User: The target is the purine-binding chemotaxis protein CheW, from Spirochaetota, and the design is a 72-residue minibinder.

Target sequence: MAEDSQFQLVTFRLGEELYGVNIMDVKEIVKLQTIRAIPNAPYYMVGILNLRSEIIPIIDLHRRFHIGTENGDVELDELESGFIILNIQGTKIGIIIDKVSRVVTVNQSDVQEPPQMMGGIGSEYISGVVREEDSYLIILNTQKLFESKELQKIIEIQ

Starting design: GYTVIRKDPELKEKVKEKVKEFKDVDVVFEPNPKDPNSIIVRLRPKKGSKISKEELKWKFLILEGYIEKLNN

Structure prediction before any mutation:
């Protein structure tokens, strides 16, 4: 009997919600470190990181998706927070995460369609959700986090 | 921590290549006394590395997920 398909997610916190990205899209996770700000960058781009002679743009998804605390501040913790380096359409993009969690294995049959809006994030950025006790794991659509024109602008700044 | 993979030269090489993507760590392969058809996989900081305990855990977390994908 054929088994349900499975895939792995790297999970993390952005604010109070748990998010995940497909393990195959993840290149690396690194500690917070100095980022060089770039003038005239898109509002969600905090700057660039030089990682082993590669210039990697760093994106704040709180800004991109308007995820925030009550005061709009993002609190980062040197021990828990970090950058996840993703491969998006062949480009390395880093995202700031509030807390690295764990890798989970997910059965495709447990993935549910997201509501039209989830935490202020449009459904086109979410490939699905998985119910977790009193909350849920929001699976990001890594390859669609940015429109082609957005990626083009981010790449030109590199 | 550690994880295990089956003895398979192609699988071992894929794990080596994945670990090369990480900075400041080496992969260590050890015999598995509980199962001679598998090997133990560990990550170790490179000599002189400033890698923190948390970063080492994060890299190992990614490696475990990658290995789980390869076992499918």
């Amino acid at each position: 009997m054929a088994e349900d398909s499975q895939f792995q997610l790297v999970t993390f916190r952005l604010g109070e919600e748990l998010y995940g990205v497909n393990i195959m899209d993840v290149k690396e996770i690194v500690k917070l470190q100095t980022i060089r700000a770039i003038p005239n960058a898109p509002y969600y781009m905090v700057g660039i990181l030089n990682l082993r002679s590669e210039i990697i743009p760093i994106i704040d998804l709180h800004r991109r998706f308007h995820i925030g605390t009550e005061n709009g501040d993002v609190e980062l913790d040197e021990l828990e927070s970090g950058f996840i380096i993703l491969n998006i359409q062949g480009t390395k993009i880093g995202i700031i995460i509030d807390k690295v969690s764990r890798v989970v294995t997910v059965n495709q049959s447990d993935v549910q369609e997201p509501p039209q809006m989830m935490g202020g994030i449009g459904s086109e950025y979410i490939s699905g959700v998985v119910r977790e006790e009193d909350s849920y794991l929001i699976i990001l659509n890594t390859q669609k986090l940015f429109e082609s024109k957005e990626l083009q602008k981010i790449i030109e700044i590199q | 921590g550690y994880t295990v993979i089956r003895k398979d030269p192609e699988l071992k090489e894929k794990v080596k290549e994945k670990v090369k993507e990480f900075k400041d760590v080496d992969v260590v392969f050890e015999p598995n006394p509980k199962d001679p058809n598998s090997i133990i996989v560990r990550l170790r900081p490179k000599k002189g590395s400033k890698i923190s305990k948390e970063e080492l855990k994060w890299k190992f977390l990614i490696l475990e997920g990658y290995i789980e994908k390869l076992n499918n």

How does this design sit on CheW?

Model: It has no reliable placement on the target. All structures here are modelled, so every effect on binding is a prediction rather than a measurement. Each candidate is compared with the parent, meaning the best design so far.

User: What happens with W58→R and I62→F in the binder's second helix?

Model: With the parent unplaced, neither old residue has assignable contacts. Predicted binding is reduced. The candidate also lacks a dependable pose, so contacts cannot explain the result.

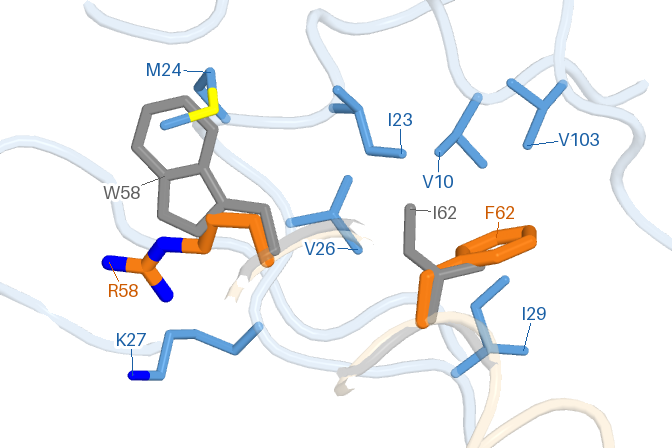
W58→R and I62→F near target V10, I23, M24 and I29, with the old binder laid onto the new pose (old side chains gray, new ones orange, target residues blue). Only one of the repeated predictions is pictured each time, with dashes for its possible hydrogen bonds; the description keeps to bonds found in a majority of the models.

User: What about K23→W?

Model: Binder K23 lies in a loop and has no known partner. The calculation disfavors the change, and the binder's placement stays uncertain.

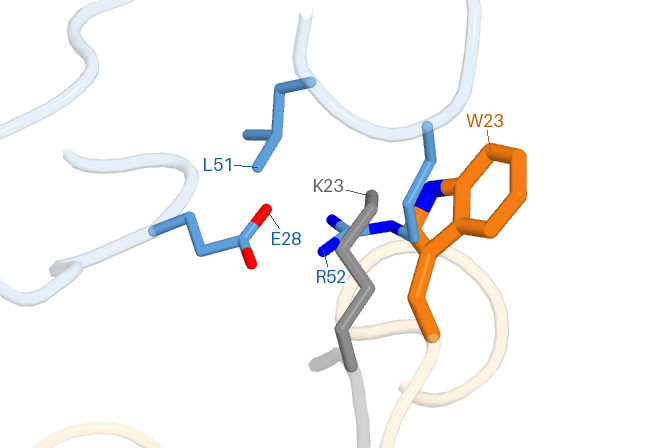
K23→W with target E28, L51 and R52.

User: And reversing a charge with E68→R?

Model: Binder E68 is in the second helix, its contacts likewise undefined. This candidate is expected to be a weaker binder. No trustworthy pose emerges to suggest why.

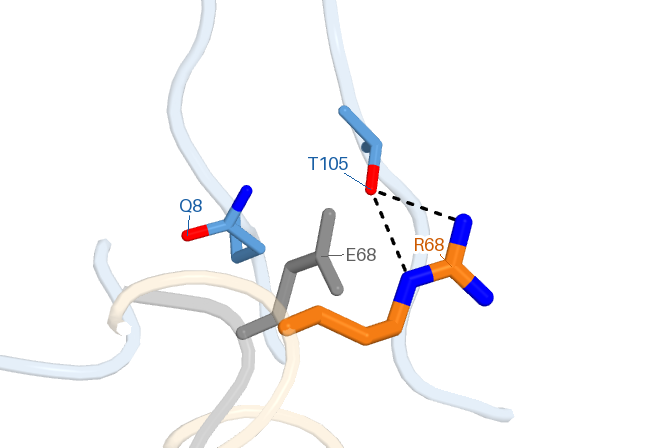
E68→R with target Q8 and T105.

User: What does K69→Q do next door?

Model: Binder K69, on the same helix, has no established contacts either. Predicted binding is greatly improved, and this candidate becomes the parent. The binder now has a defined pose, with Q69 resting against target F7, I23 and M24 and hydrogen bonding with the backbone of target Q8. A neutral amide probably suits this largely hydrophobic patch better than a charge, while still satisfying the backbone.

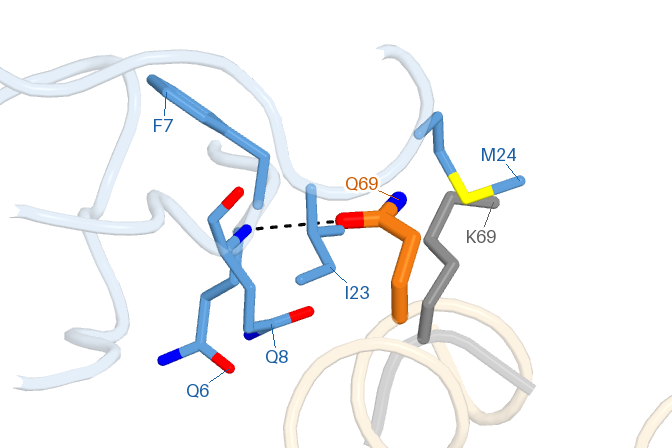
K69→Q with target F7, Q8, I23 and M24.

User: How does E55→A fare?

Model: Binder E55, in the second helix, lies against target K31 and hydrogen bonds to its backbone. Alanine is predicted to diminish binding sharply. The pose becomes unreliable, suggesting that the glutamate helps to hold this end of the helix in place.

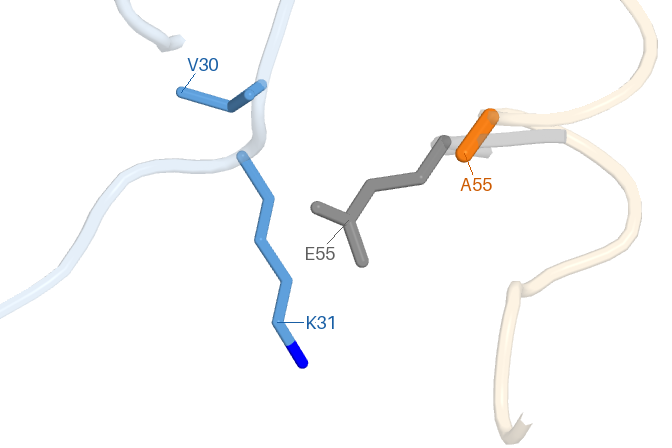
E55→A with target V30 and K31.

User: What about K18→F in the first helix?

Model: Binder K18 donates a hydrogen bond to the backbone of target V26. The change is strongly disfavored by the calculation. F18 meets target V103 instead, while binder E21 loses its links to target K27 and R52, and binder E55 stops packing against target K31. A ring with no donor cannot keep the backbone bond, and the binder appears to shift.

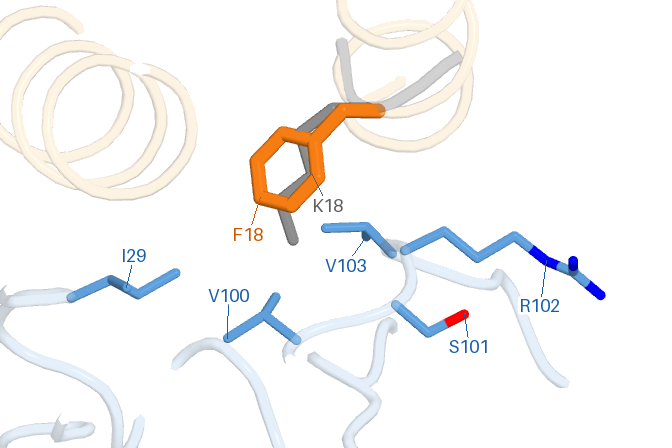
K18→F near target I29, V100 and V103, with the old binder laid onto the new pose.

User: And E21→N?

Model: Binder E21, in the first helix, packs and forms a salt bridge with target K27, and its backbone hydrogen bonds to target R52. Predicted binding is essentially unchanged, so the parent stays. N21 keeps only the backbone bond. Binder E55 trades its hydrogen bond to target K31 for packing on target V30, and binder W58 gains target E80 and G82. Either the salt bridge matters little or these gains offset it.

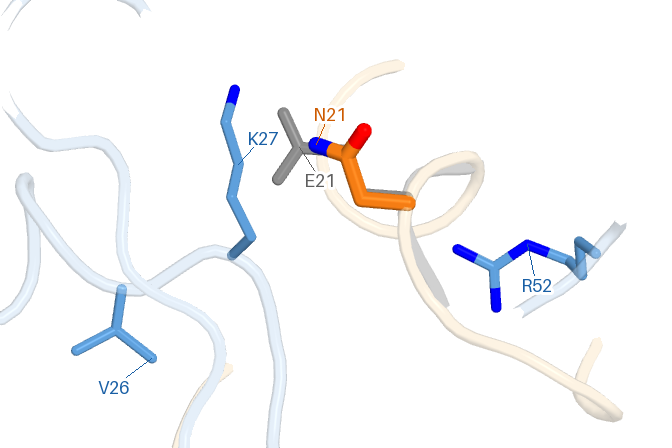
E21→N with target V26, K27 and R52.

User: What if E21→N comes with Y66→D?

Model: Binder E21 has those same partners, and Y66, in the second helix, leans on target M24. This candidate is expected to be a much weaker binder, and it has no settled pose. Since E21→N alone is tolerated, Y66→D is the likely cause, perhaps because a short, charged side chain covers methionine poorly.

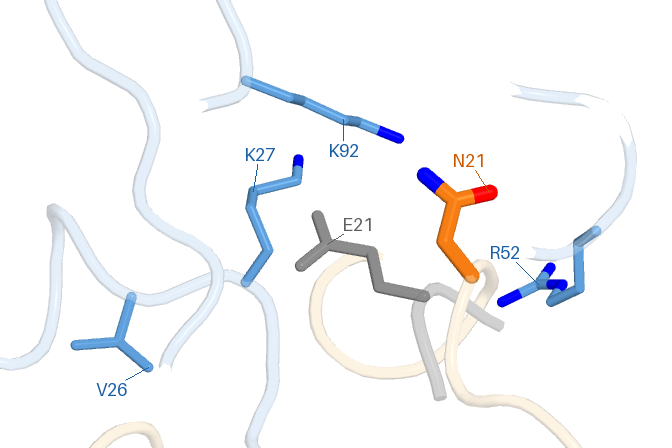
E21→N near target V26, K27 and R52, with the candidate laid onto the parent's pose.

User: How about exchanging aromatics with W58→F?

Model: Binder W58 spans target I29, V30, K31 and V100. Predicted binding is greatly reduced, and the binder can no longer be placed with confidence. The smaller ring probably cannot cover the surface that the broad indole does.

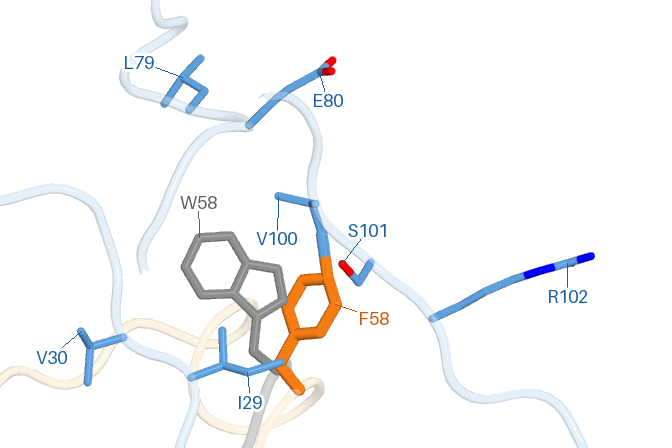
W58→F with target I29, V30, E80 and V100.

User: What do F22→R and L61→T do together?

Model: Binder F22, in the first helix, lies against target E28, with a backbone hydrogen bond to target R52. Binder L61, in the second, contacts target R102 and V103. The calculation strongly disfavors the pair. R22 adds a salt bridge to E28 but loses the R52 bond, and T61 keeps only V103. Despite some new contacts elsewhere, binder E21 loses its salt bridge and W58 loses target V30. Giving up hydrophobic bulk may be the cost, though neither change is isolated.

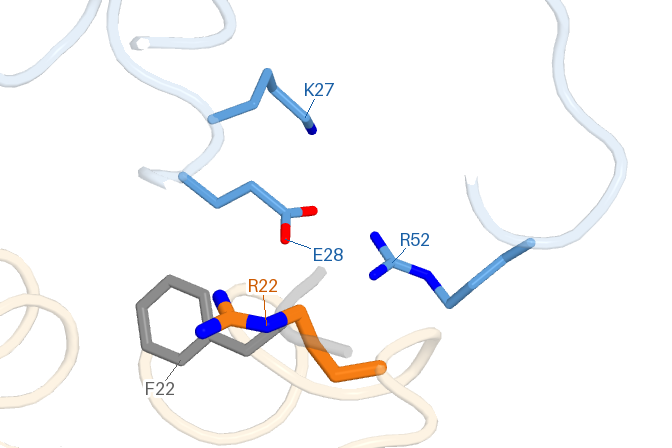
F22→R with target K27, E28 and R52.

User: And K23→R with L61→Y?

Model: In this parent, binder K23 touches target R52 and its backbone bonds to target E28, while binder L61 meets target R102 and V103. The pair is predicted to diminish binding. R23 forms a salt bridge with target E54 but sits near the positive target residues R52 and K92, and Y61 only grazes target S101 and V103. Repulsion, looser packing or both may outweigh the gains, which include a salt bridge from binder D24 to target R52.

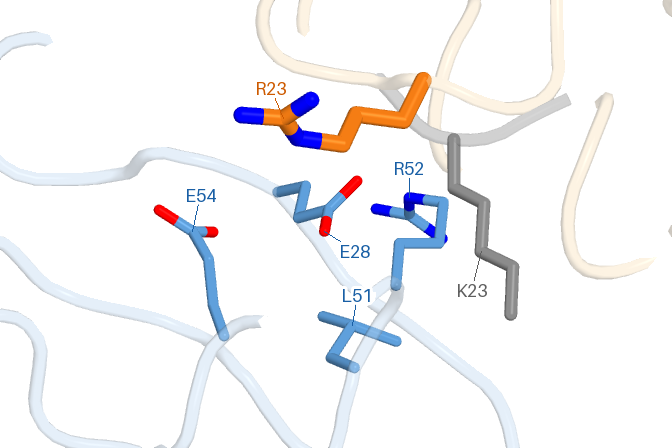
K23→R with target E28, R52 and E54.

User: What about K20→E?

Model: Binder K20, in the first helix, hydrogen bonds to target R52 through its backbone. Predicted binding is reduced. E20 makes no lasting contact, and binder E21 and K23 lose their backbone bonds to the target. The effect may be indirect, through a shift of the helix end and adjoining loop.

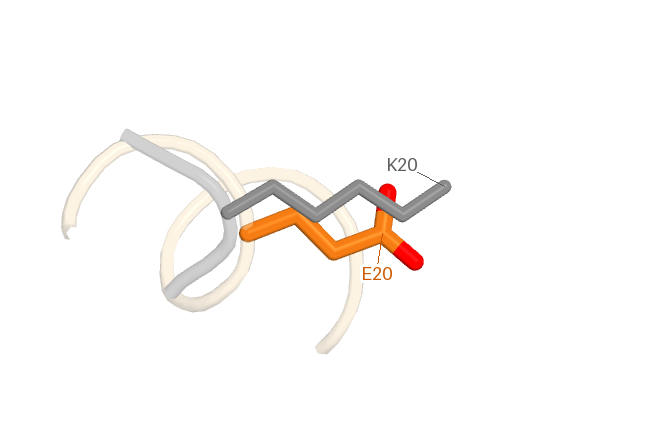
K20→E, with no target residue near enough to be drawn.

User: How do K18→R and K23→G fare?

Model: Binder K18 bonds to the backbone of target V26, and binder K23 contacts target E28 and R52. This candidate is expected to be a stronger binder, and both changes pass into the parent. R18 reaches the backbones of both target V26 and K27. G23 hardly meets target R52, but binder D24 now packs and forms a salt bridge with it, although close to the like charge of target E28. Arginine's extra donors may help, as may a more flexible, less positive loop, but their shares cannot be separated.

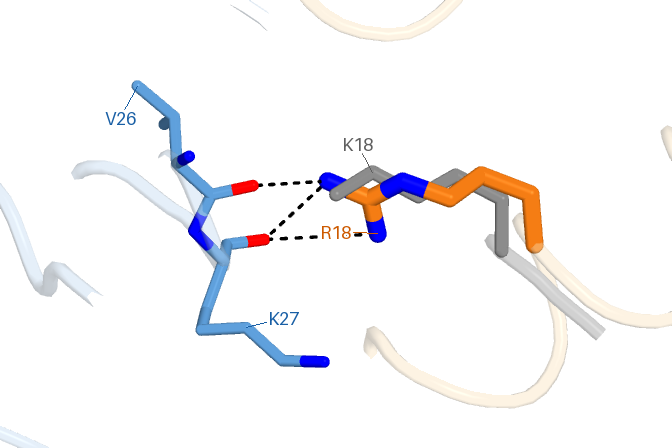
K18→R with target V26 and K27.

User: What does Y66→R do?

Model: Binder Y66 rests on target M24. The change is disfavored by the calculation. R66 touches both target I23 and M24, but binder E21 swaps its salt bridge with target K27 for a backbone bond, and binder N72 stops packing on target Q6. As with aspartate, a charged residue seems to suit this hydrophobic spot less well than an aromatic ring.

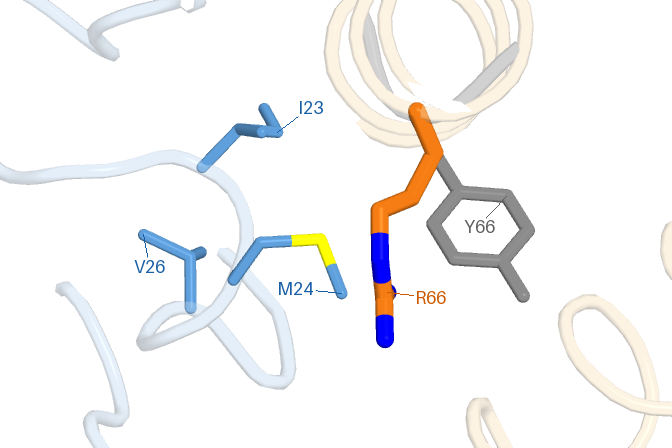
Y66→R with target I23, M24 and V26.

User: And K59→R?

Model: Binder K59, in the second helix, forms a salt bridge with target E28, near the positive target R52. Predicted binding is about the same, and the parent keeps lysine. R59 adds a hydrogen bond to the backbone of target I29 but retains both the attraction and the repulsion, which may be why little changes.

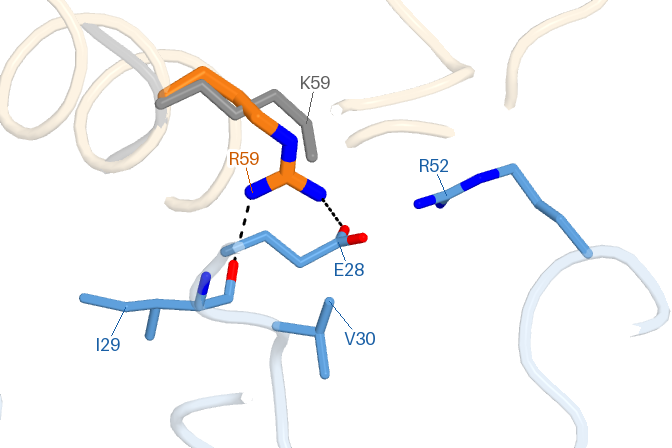
K59→R with target E28, I29 and R52.

User: What about L61→M?

Model: In the current parent, binder L61 only brushes target S101 and V103. Methionine is predicted to boost binding and is carried forward. M61 settles against target R102 and V103, probably because its long, flexible side chain fits a surface that branched leucine reaches poorly here.

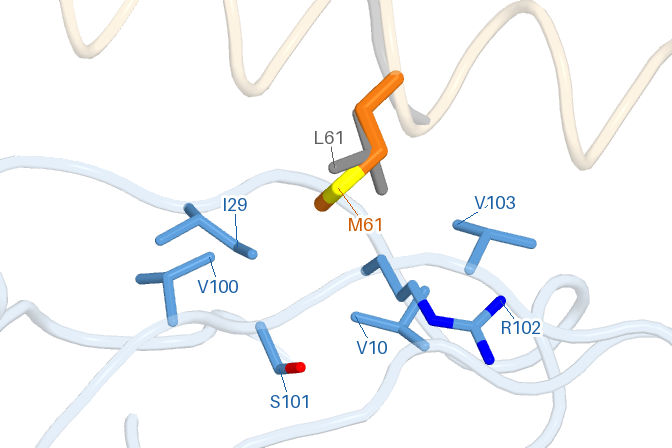
L61→M with target S101, R102 and V103.

User: What happens with R18→E and K59→R?

Model: Binder R18 bonds to the backbones of target V26 and K27, and binder K59 pairs with target E28. Predicted binding is sharply reduced. E18 scarcely reaches V26, R59 keeps the salt bridge, and binder F22 loses its packing on target E28. K59→R alone makes little difference in the previous parent, so suspicion falls on R18→E, as glutamate cannot donate hydrogen bonds to backbone carbonyls.

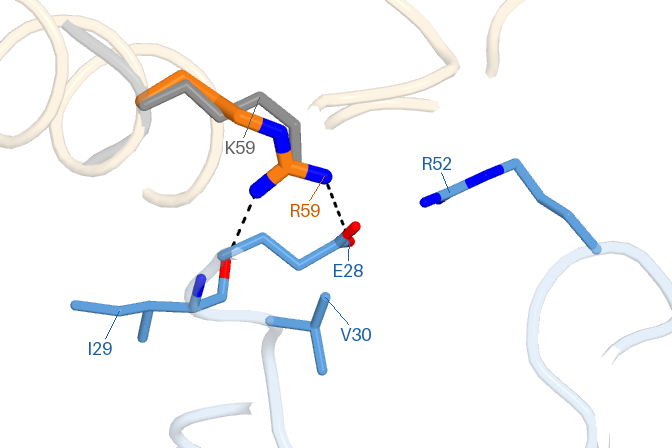
K59→R with target E28, I29, V30 and R52.

User: Which design is best overall?

Model: It is the one carrying K18→R, K23→G, L61→M and K69→Q. Its predicted binding is greatly improved over the start, and its interface is modelled with confidence.

Final design: GYTVIRKDPELKEKVKERVKEFGDVDVVFEPNPKDPNSIIVRLRPKKGSKISKEELKWKFMILEGYIEQLNN

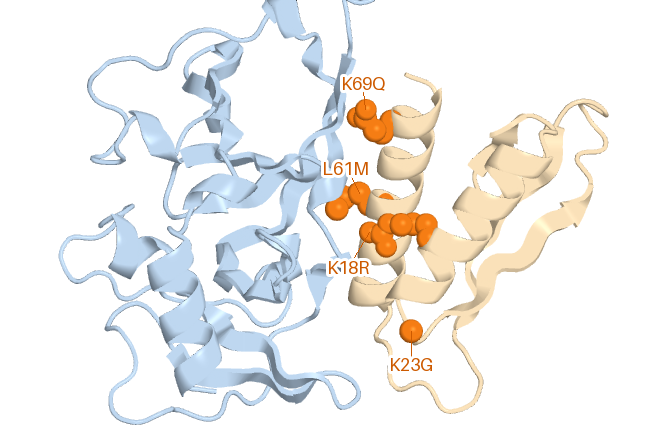
The whole final complex, with the target pale blue, the binder pale orange and the side chains that differ from the start as orange spheres.

User: What does this target want from a binder?

Model: The predictions favor a helix that covers hydrophobic patches and hydrogen bonds to the target's backbone near both ends. At one end, binder Q69 supplies a neutral amide for target Q8, beside F7, I23 and M24. At the other, binder E55 holds target K31. Between them, the favored binder residues are a broad tryptophan at 58 over target I29, V30 and V100, a flexible methionine at 61 against target R102 and V103, and tyrosine at 66 on target M24. Binder I62 packs on target V26, E28 and I29, though it is never varied alone.

On the binder's first helix, the predictions favor a long hydrogen bond donor at 18 for the backbone of target V26 and K27. Binder F22 covers target E28, and with glycine at 23, binder D24 pairs with target R52. Binder positions 21 and 59 tolerate asparagine and arginine, respectively.

The calculations argue against shrinking binder residues 55 or 58, removing the donor at 18, putting glutamate at 20, or having a charge at 66 or lysine at 69. A new salt bridge is no guarantee of better predicted binding when packing or backbone bonds are lost along with it.